Substitutions in a nanobody modelled against a UspA domain protein

The starting design was a 114-residue nanobody (VHH) directed at a UspA domain protein from Actinomycetota. Nothing was tested at the bench: the structures and all effects on binding are computed predictions. Residues are numbered sequentially along each chain, not by an antibody scheme.

Target sequence: MSIVLGYDESPGAQRALAQAVDIARLLGETLVVVYADEPPSRMGEEFTAHTEALAERGRHALSDATAIAQAAGVSVKVELVSERPAQALLDVADRCDARLIVVGTYGESPLRSAILGSTPHKLLHWSSRPVLCVPPPAQEPG

Starting nanobody: QVQLVESGGGLVQAGGSLRLSCAASGSIVSTYNMGWYRQAPGKQRELVAAILTNGSTAYADSVKGRFTLSRDNAKNTVYLQMNSLKPEDTAVYYCNVVGGSGYWGQGTQVTVSS

A model of the two together, with the target as the first chain:
Amino acid sequence: MSIVLGYDESPGAQRALAQAVDIARLLGETLVVVYADEPPSRMGEEFTAHTEALAERGRHALSDATAIAQAAGVSVKVELVSERPAQALLDVADRCDARLIVVGTYGESPLRSAILGSTPHKLLHWSSRPVLCVPPPAQEPG
Amino acid sequence: QVQLVESGGGLVQAGGSLRLSCAASGSIVSTYNMGWYRQAPGKQRELVAAILTNGSTAYADSVKGRFTLSRDNAKNTVYLQMNSLKPEDTAVYYCNVVGGSGYWGQGTQVTVSS
Repeated sequence: MSIVLGYDESPGAQRALAQAVDIARLLGETLVVVYADEPPSRMGEEFTAHTEALAERGRHALSDATAIAQAAGVSVKVELVSERPAQALLDVADRCDARLIVVGTYGESPLRSAILGSTPHKLLHWSSRPVLCVPPPAQEPG
Repeated sequence: QVQLVESGGGLVQAGGSLRLSCAASGSIVSTYNMGWYRQAPGKQRELVAAILTNGSTAYADSVKGRFTLSRDNAKNTVYLQMNSLKPEDTAVYYCNVVGGSGYWGQGTQVTVSS
């Protein structure tokens, strides 16, 4: 079985990575790191630019996460997905029969301070698998 | 905007030591996983050390046992203590948020003579 992590550049995802690595190490399970971003509507130039930007950001972020997991002795696989993050996580979790999905509680949305982020919100309604939401620290991040 | 300023590099003989510093704006050091990267001429930038938000550290095999990363949240600063330096450690060293957006400072040059 695997631990599936939703990962991006946000502070929440950074804390989620730290926790997911520890859990995967303790259980002796593979960490599957998912970097996902929804493409824009089917407009040619915007779609092409999104795809190229996603590949660049995702490759960098996933390479760093892989290096960290490997240094901790954790078997790691990576997924770069052009799709809404919650849907990507559900799909990957089903494919690898995940024990757990790990995400941060807030995205980088301007509305993050008001409510639970959209990815953990959707996972709580749609996932048949356990979801671990990693909260921010007690004080407001800068 | 996030600002990261690297310092502490220099010219040193093989076997020597240097201590690099990375001063960050805001509360970056306490909020994010922080990493030291290096880029030698003609090579890709690589992660050499990271400190995670939960205090765990990770090191590339090429530097394990020789480099030590530490963090001072009060000063919003990370440090890289580099001991037993080798000519192959020669590179420009950068600090950044792990998995960050690609904003990089000027870095600090480390040159290890044989």

The nanobody lay across two helical stretches of the target. In CDR1, Thr31 and Tyr32 rested against target Pro11, while Asn33 hydrogen-bonded to Gln14. CDR2 spanned both stretches, contacting target Arg15, Ala18, Asp22, Ile68 and Ala71. Framework residues Tyr37 and Leu47 met target Asp64 and Ala67, respectively, and the CDR3 backbone formed hydrogen bonds to Gln14 and Asp64. Each round altered the best design so far and was compared with it.

1. The first substitution, N54F, replaced a CDR2 asparagine that lay against target Ala18 and hydrogen-bonded to its backbone and to Asp22. The change was predicted to destabilize the complex and was dropped. The variant could not be placed reliably on the target. A phenyl ring cannot donate hydrogen bonds and was probably a poor neighbour for the Asp22 carboxylate.

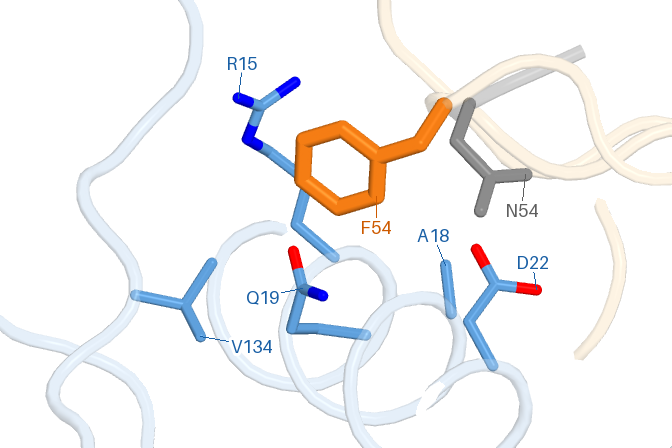
N54F beside target Ala18 and Asp22, with the old side chain in gray, the new one in orange and target residues in blue. Dashes in these pictures mark polar contacts in a single prediction; the text follows the consensus of the predictions, so the two can differ.

2. Y59I exchanged a CDR2 tyrosine that only grazed target Ala71. The modelled interaction got stronger, and this became the best design so far. Ile59 made equally little contact, but the nanobody's Lys64 gained a hydrogen bond to the Ala71 backbone. The benefit may have been indirect, through a small adjustment of this edge of the binder.

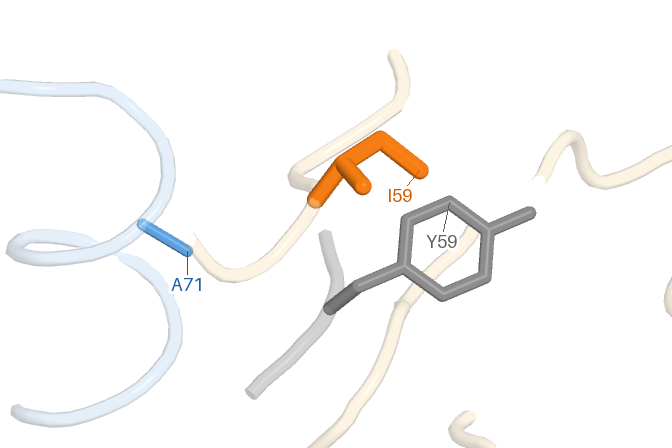
Y59I next to target Ala71.

3. In CDR3, G99Q added a side chain to a glycine whose backbone hydrogen-bonded to target Asp64. This was expected to hurt binding, so the glycine stayed. Gln99 kept that bond and both touched and hydrogen-bonded to target Tyr7, while binder Asn33 added a backbone bond to Gln14. However, binder Tyr37 lost its bond to Asp64. Accommodating the long side chain may have cost more than the new contacts returned.

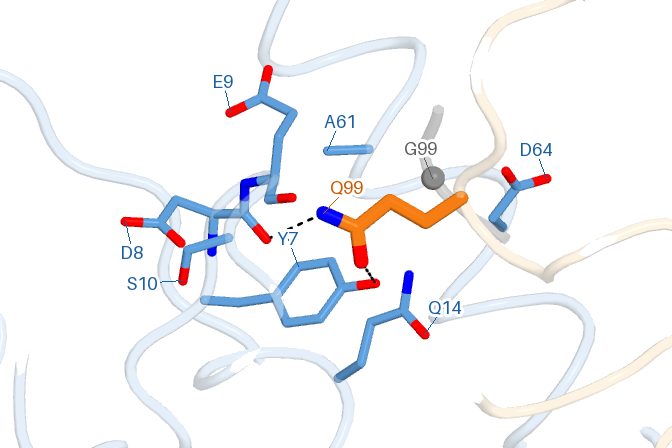
G99Q among target Tyr7, Gln14 and Asp64.

4. V98G removed a CDR3 side chain that sat against target Asp64 and Ile68, at a position whose backbone hydrogen-bonded to Gln14. The substitution was predicted to stabilize the complex and was carried forward. Gly98 retained the Gln14 bond, and new hydrogen bonds joined the Gly100 backbone to target Asp64, Ser101 to target Glu9, and the Ile59 backbone to that of target Ala71. The bonds from binder Tyr37 and Lys64 disappeared, as did the contact of binder Ala50 with Ile68. A more flexible CDR3 plausibly let the nanobody settle differently.

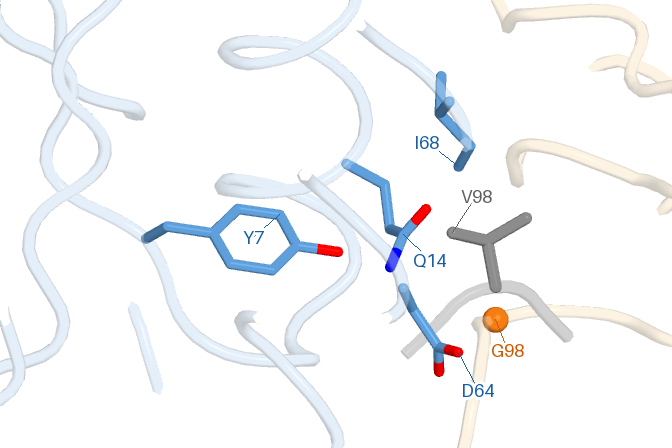
V98G with target Gln14, Asp64 and Ile68.

5. This round combined I59Y with G99A. Ile59 had been bonded to target Ala71 backbone to backbone, and Gly99 had only brushed Gln14 and Asp64. The modelled interaction got weaker, and neither substitution was kept. Ala99 reached target Ile68, but Tyr59 made only a glancing contact with Ala71, and binder Ser101 lost its bond to Glu9. The missing hydrogen bonds may account for the result, though the two substitutions could not be judged separately.

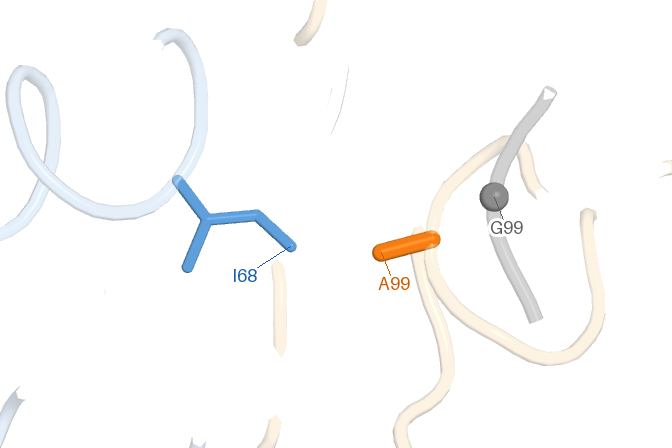
G99A near target Ile68, with the old binder superimposed on the new pose.

6. T53D placed a carboxylate in CDR2 where threonine had leaned on target Arg15. It was predicted to destabilize the complex severely and was rejected. No dependable binding geometry emerged, so contacts could not explain the result. Although aspartate can pair with arginine, the cost of stripping water from its charge may have outweighed any attraction here.

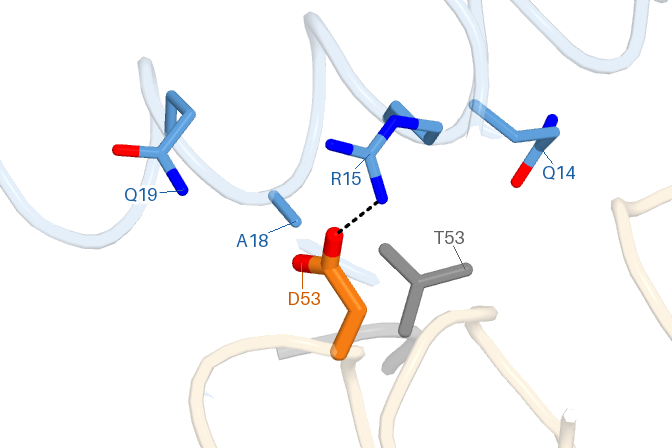
T53D beside target Arg15, Ala18 and Gln19.

7. N54S shortened the CDR2 asparagine that engaged target Ala18 and Asp22. Predicted binding was essentially unchanged, and the best design so far stood. Ser54 gave up the Ala18 contacts but still hydrogen-bonded to Asp22, while binder Thr31 came to rest against target Pro137. Together with round 1, this suggested that a small donor for Asp22 was sufficient at this position.

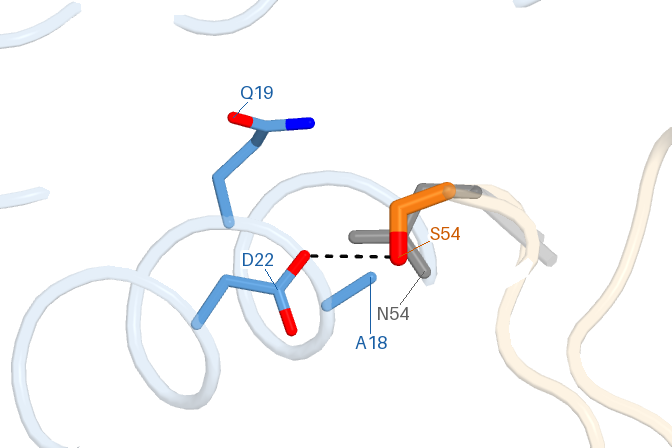
N54S facing target Ala18, Gln19 and Asp22.

8. I59P put proline at the CDR2 position whose backbone hydrogen-bonded to that of target Ala71. The change was expected to hurt, and isoleucine was retained. Pro59 lacked the bond and scarcely reached Ala71. Proline has no amide hydrogen and restricts the main chain, either of which could have prevented the pairing.

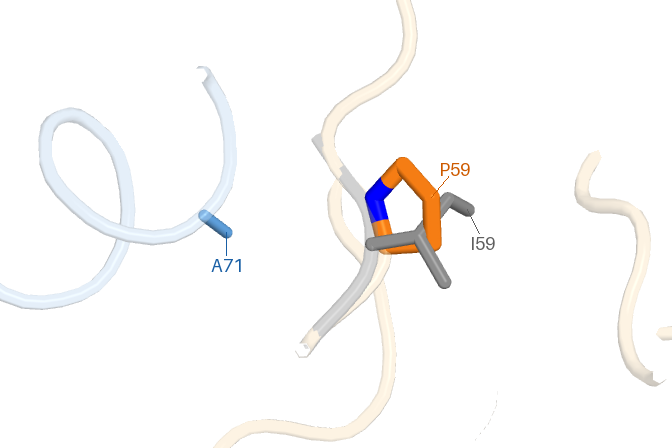
I59P alongside target Ala71.

9. S30N, at a CDR1 serine without persistent target contact, was paired with N54S, at the asparagine bonded to target Ala18 and Asp22. Together they made the modelled interaction stronger, and both entered the best design so far. The Asn30 backbone hydrogen-bonded to target Arg15, Ser54 held Asp22, and binder Ser56 gained a bond to target Arg25. Since N54S alone had been neutral, the gain probably required Asn30, either by itself or in concert with Ser54.

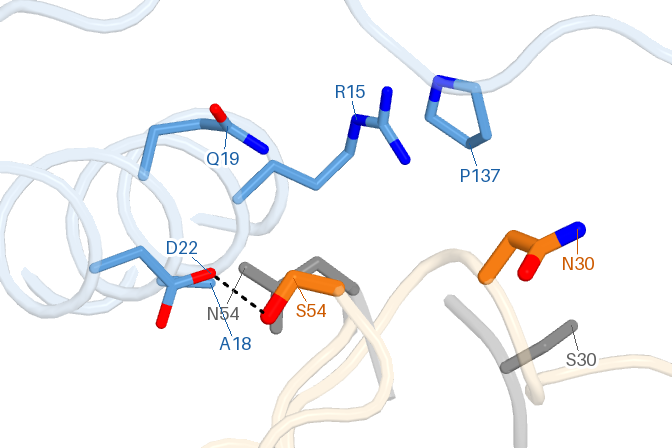
S30N and N54S with target Arg15, Ala18, Asp22 and Pro137.

10. L52M and G98D were introduced together. Leu52 in CDR2 had covered target Ala18, Val21 and Ile68, whereas Gly98 in CDR3 had only skimmed Glu9 and Gln14. The pair was predicted to be strongly destabilizing and was discarded. The model could not settle on a bound arrangement. Methionine may have fitted the hydrophobic patch poorly, or aspartate may have crowded CDR3 and been repelled by target Glu9.

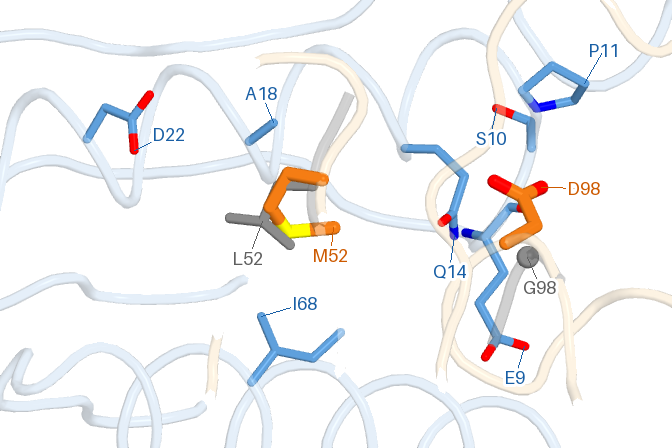
L52M and G98D near target Glu9, Gln14, Ala18 and Ile68, with the variant overlaid on the earlier design's pose.

11. G99A and G100S altered adjacent CDR3 glycines. Gly99 had lightly touched target Glu9, Gln14 and Asp64, and the Gly100 backbone had hydrogen-bonded to Glu9 and Asp64. The combination was expected to help binding and was adopted. Ala99 lay against Asp64, and Ser100 bonded to it through both backbone and hydroxyl, although the bonds from positions 100 and 101 to Glu9 were lost. A closer hold on Asp64 was a likely reason, but neither substitution was tested alone. G99A had also been part of the unfavorable pair in round 5, so its own contribution remained uncertain.

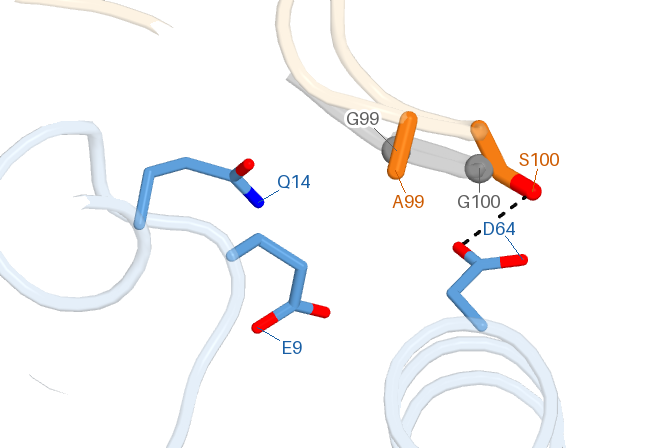
G99A and G100S with target Glu9, Gln14 and Asp64.

12. L52Y and S56Q enlarged two CDR2 residues, the leucine resting on target Ala18 and Val21 and the serine hydrogen-bonded to Asp22 and Arg25. The modelled interaction got much weaker, and both were set aside. The variant's position on the target was too uncertain to assign contacts. Either larger side chain could have held CDR2 away from the helix.

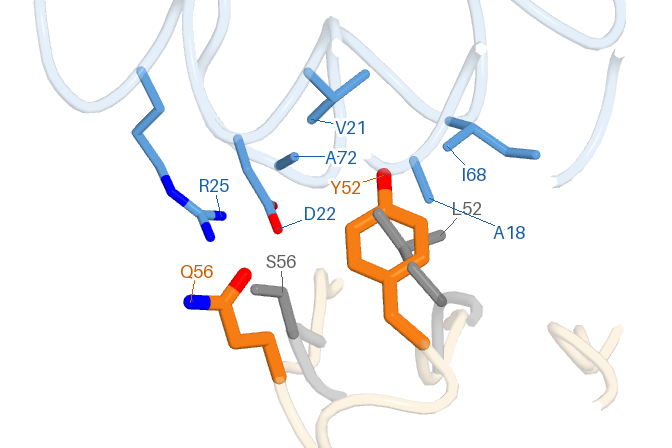
L52Y and S56Q near target Ala18, Val21, Asp22 and Arg25, with the variant overlaid on the earlier design's pose.

13. A58M lengthened the CDR2 alanine nestled against target Ala71 and Ala72. This was expected to hurt binding badly, and the alanine remained. No credible bound structure was obtained. Facing alanines allow two backbones to approach closely, and there was probably no room for methionine between them.

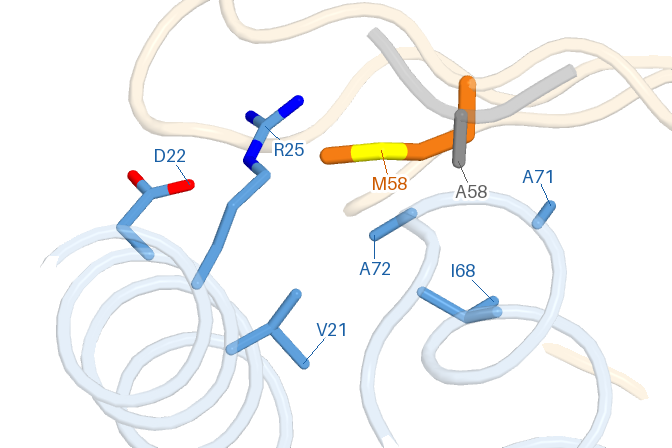
A58M beside target Ile68, Ala71 and Ala72.

14. Within CDR1, G26N changed a glycine with no lasting target contact, and Y32P replaced the tyrosine lying against target Pro11. A large loss of stability was predicted for the complex, so the pair was not retained. Asn26 stayed clear of the target, and Pro32 touched Gln14 instead of Pro11. Binder Thr31 and Thr53 lost contact with Pro137 and Arg15, respectively, and Asn33 lost its bond to the Gln14 backbone. This pattern suggested a distorted CDR1, to which either the added proline or the lost glycine could have contributed.

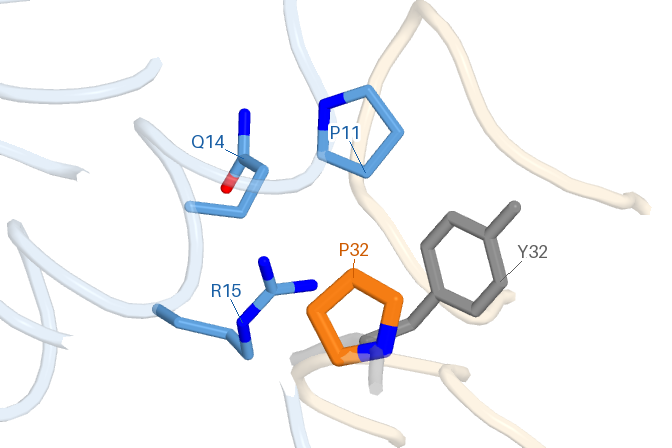
Y32P with target Pro11, Gln14 and Arg15.

15. I28T, at a CDR1 isoleucine that did not consistently reach the target, was combined with L52Q, at the CDR2 leucine over target Ala18 and Val21. The modelled interaction got far weaker, and both substitutions were rejected. The prediction gave no trustworthy placement. A polar amide may have been ill suited to the hydrophobic patch, although an effect of Thr28 on CDR1 could not be excluded.

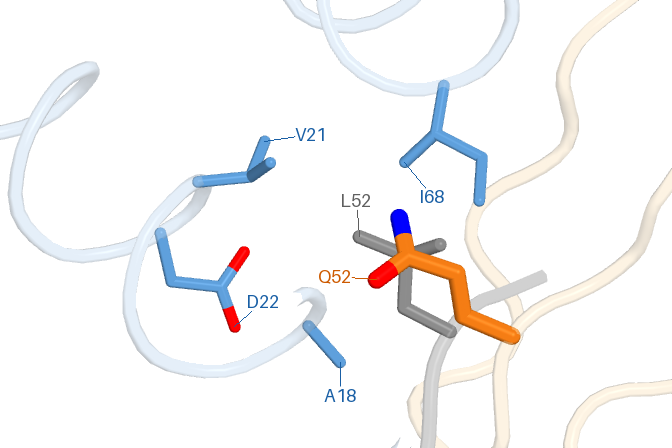
L52Q near target Ala18, Val21 and Ile68, with Asp22 also drawn.

The best design overall came from round 11 and carried S30N, N54S, Y59I, V98G, G99A and G100S. It was predicted to bind far more strongly than the starting nanobody, and its interface was modelled with confidence.

Final nanobody: QVQLVESGGGLVQAGGSLRLSCAASGSIVNTYNMGWYRQAPGKQRELVAAILTSGSTAIADSVKGRFTLSRDNAKNTVYLQMNSLKPEDTAVYYCNVGASSGYWGQGTQVTVSS

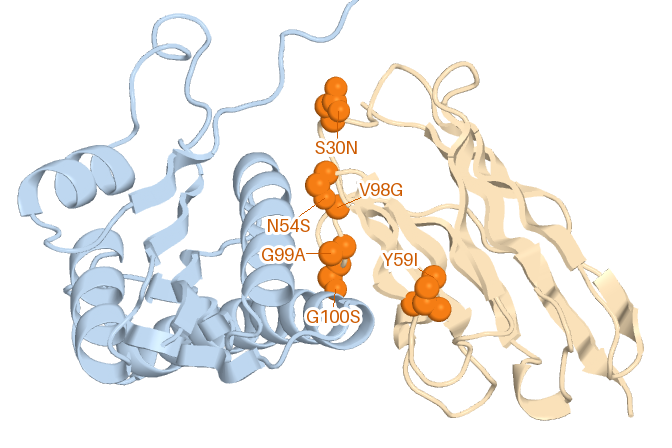
The final complex, with the target in pale blue, the binder in pale orange and side chains that differ from the start as orange spheres.

Against this target, the predictions favored a close-fitting CDR2: leucine at 52 over target Ala18 and Val21, threonine at 53 against Arg15, small hydrogen-bonding residues at 54 and 56 for Asp22 and Arg25, and alanine at 58 against Ala71 and Ala72. Isoleucine was preferred at 59, where the backbone paired with Ala71, and framework Leu47 covered target Ala67 and Ile68. In CDR1, the favored design had Asn30 at target Arg15, Tyr32 on Pro11 and Asn33 bonded to Gln14. In CDR3, it had glycine at 98, followed by a compact alanine and serine engaging target Asp64.

The predictions argued against bulk at 54, 58 and 99, aspartate at 53 and proline at 59. They also gave reason to avoid replacing Leu52 or Tyr32, though those positions were only ever changed alongside another. Overall, they favored small side chains and backbone hydrogen bonds around a modest hydrophobic centre.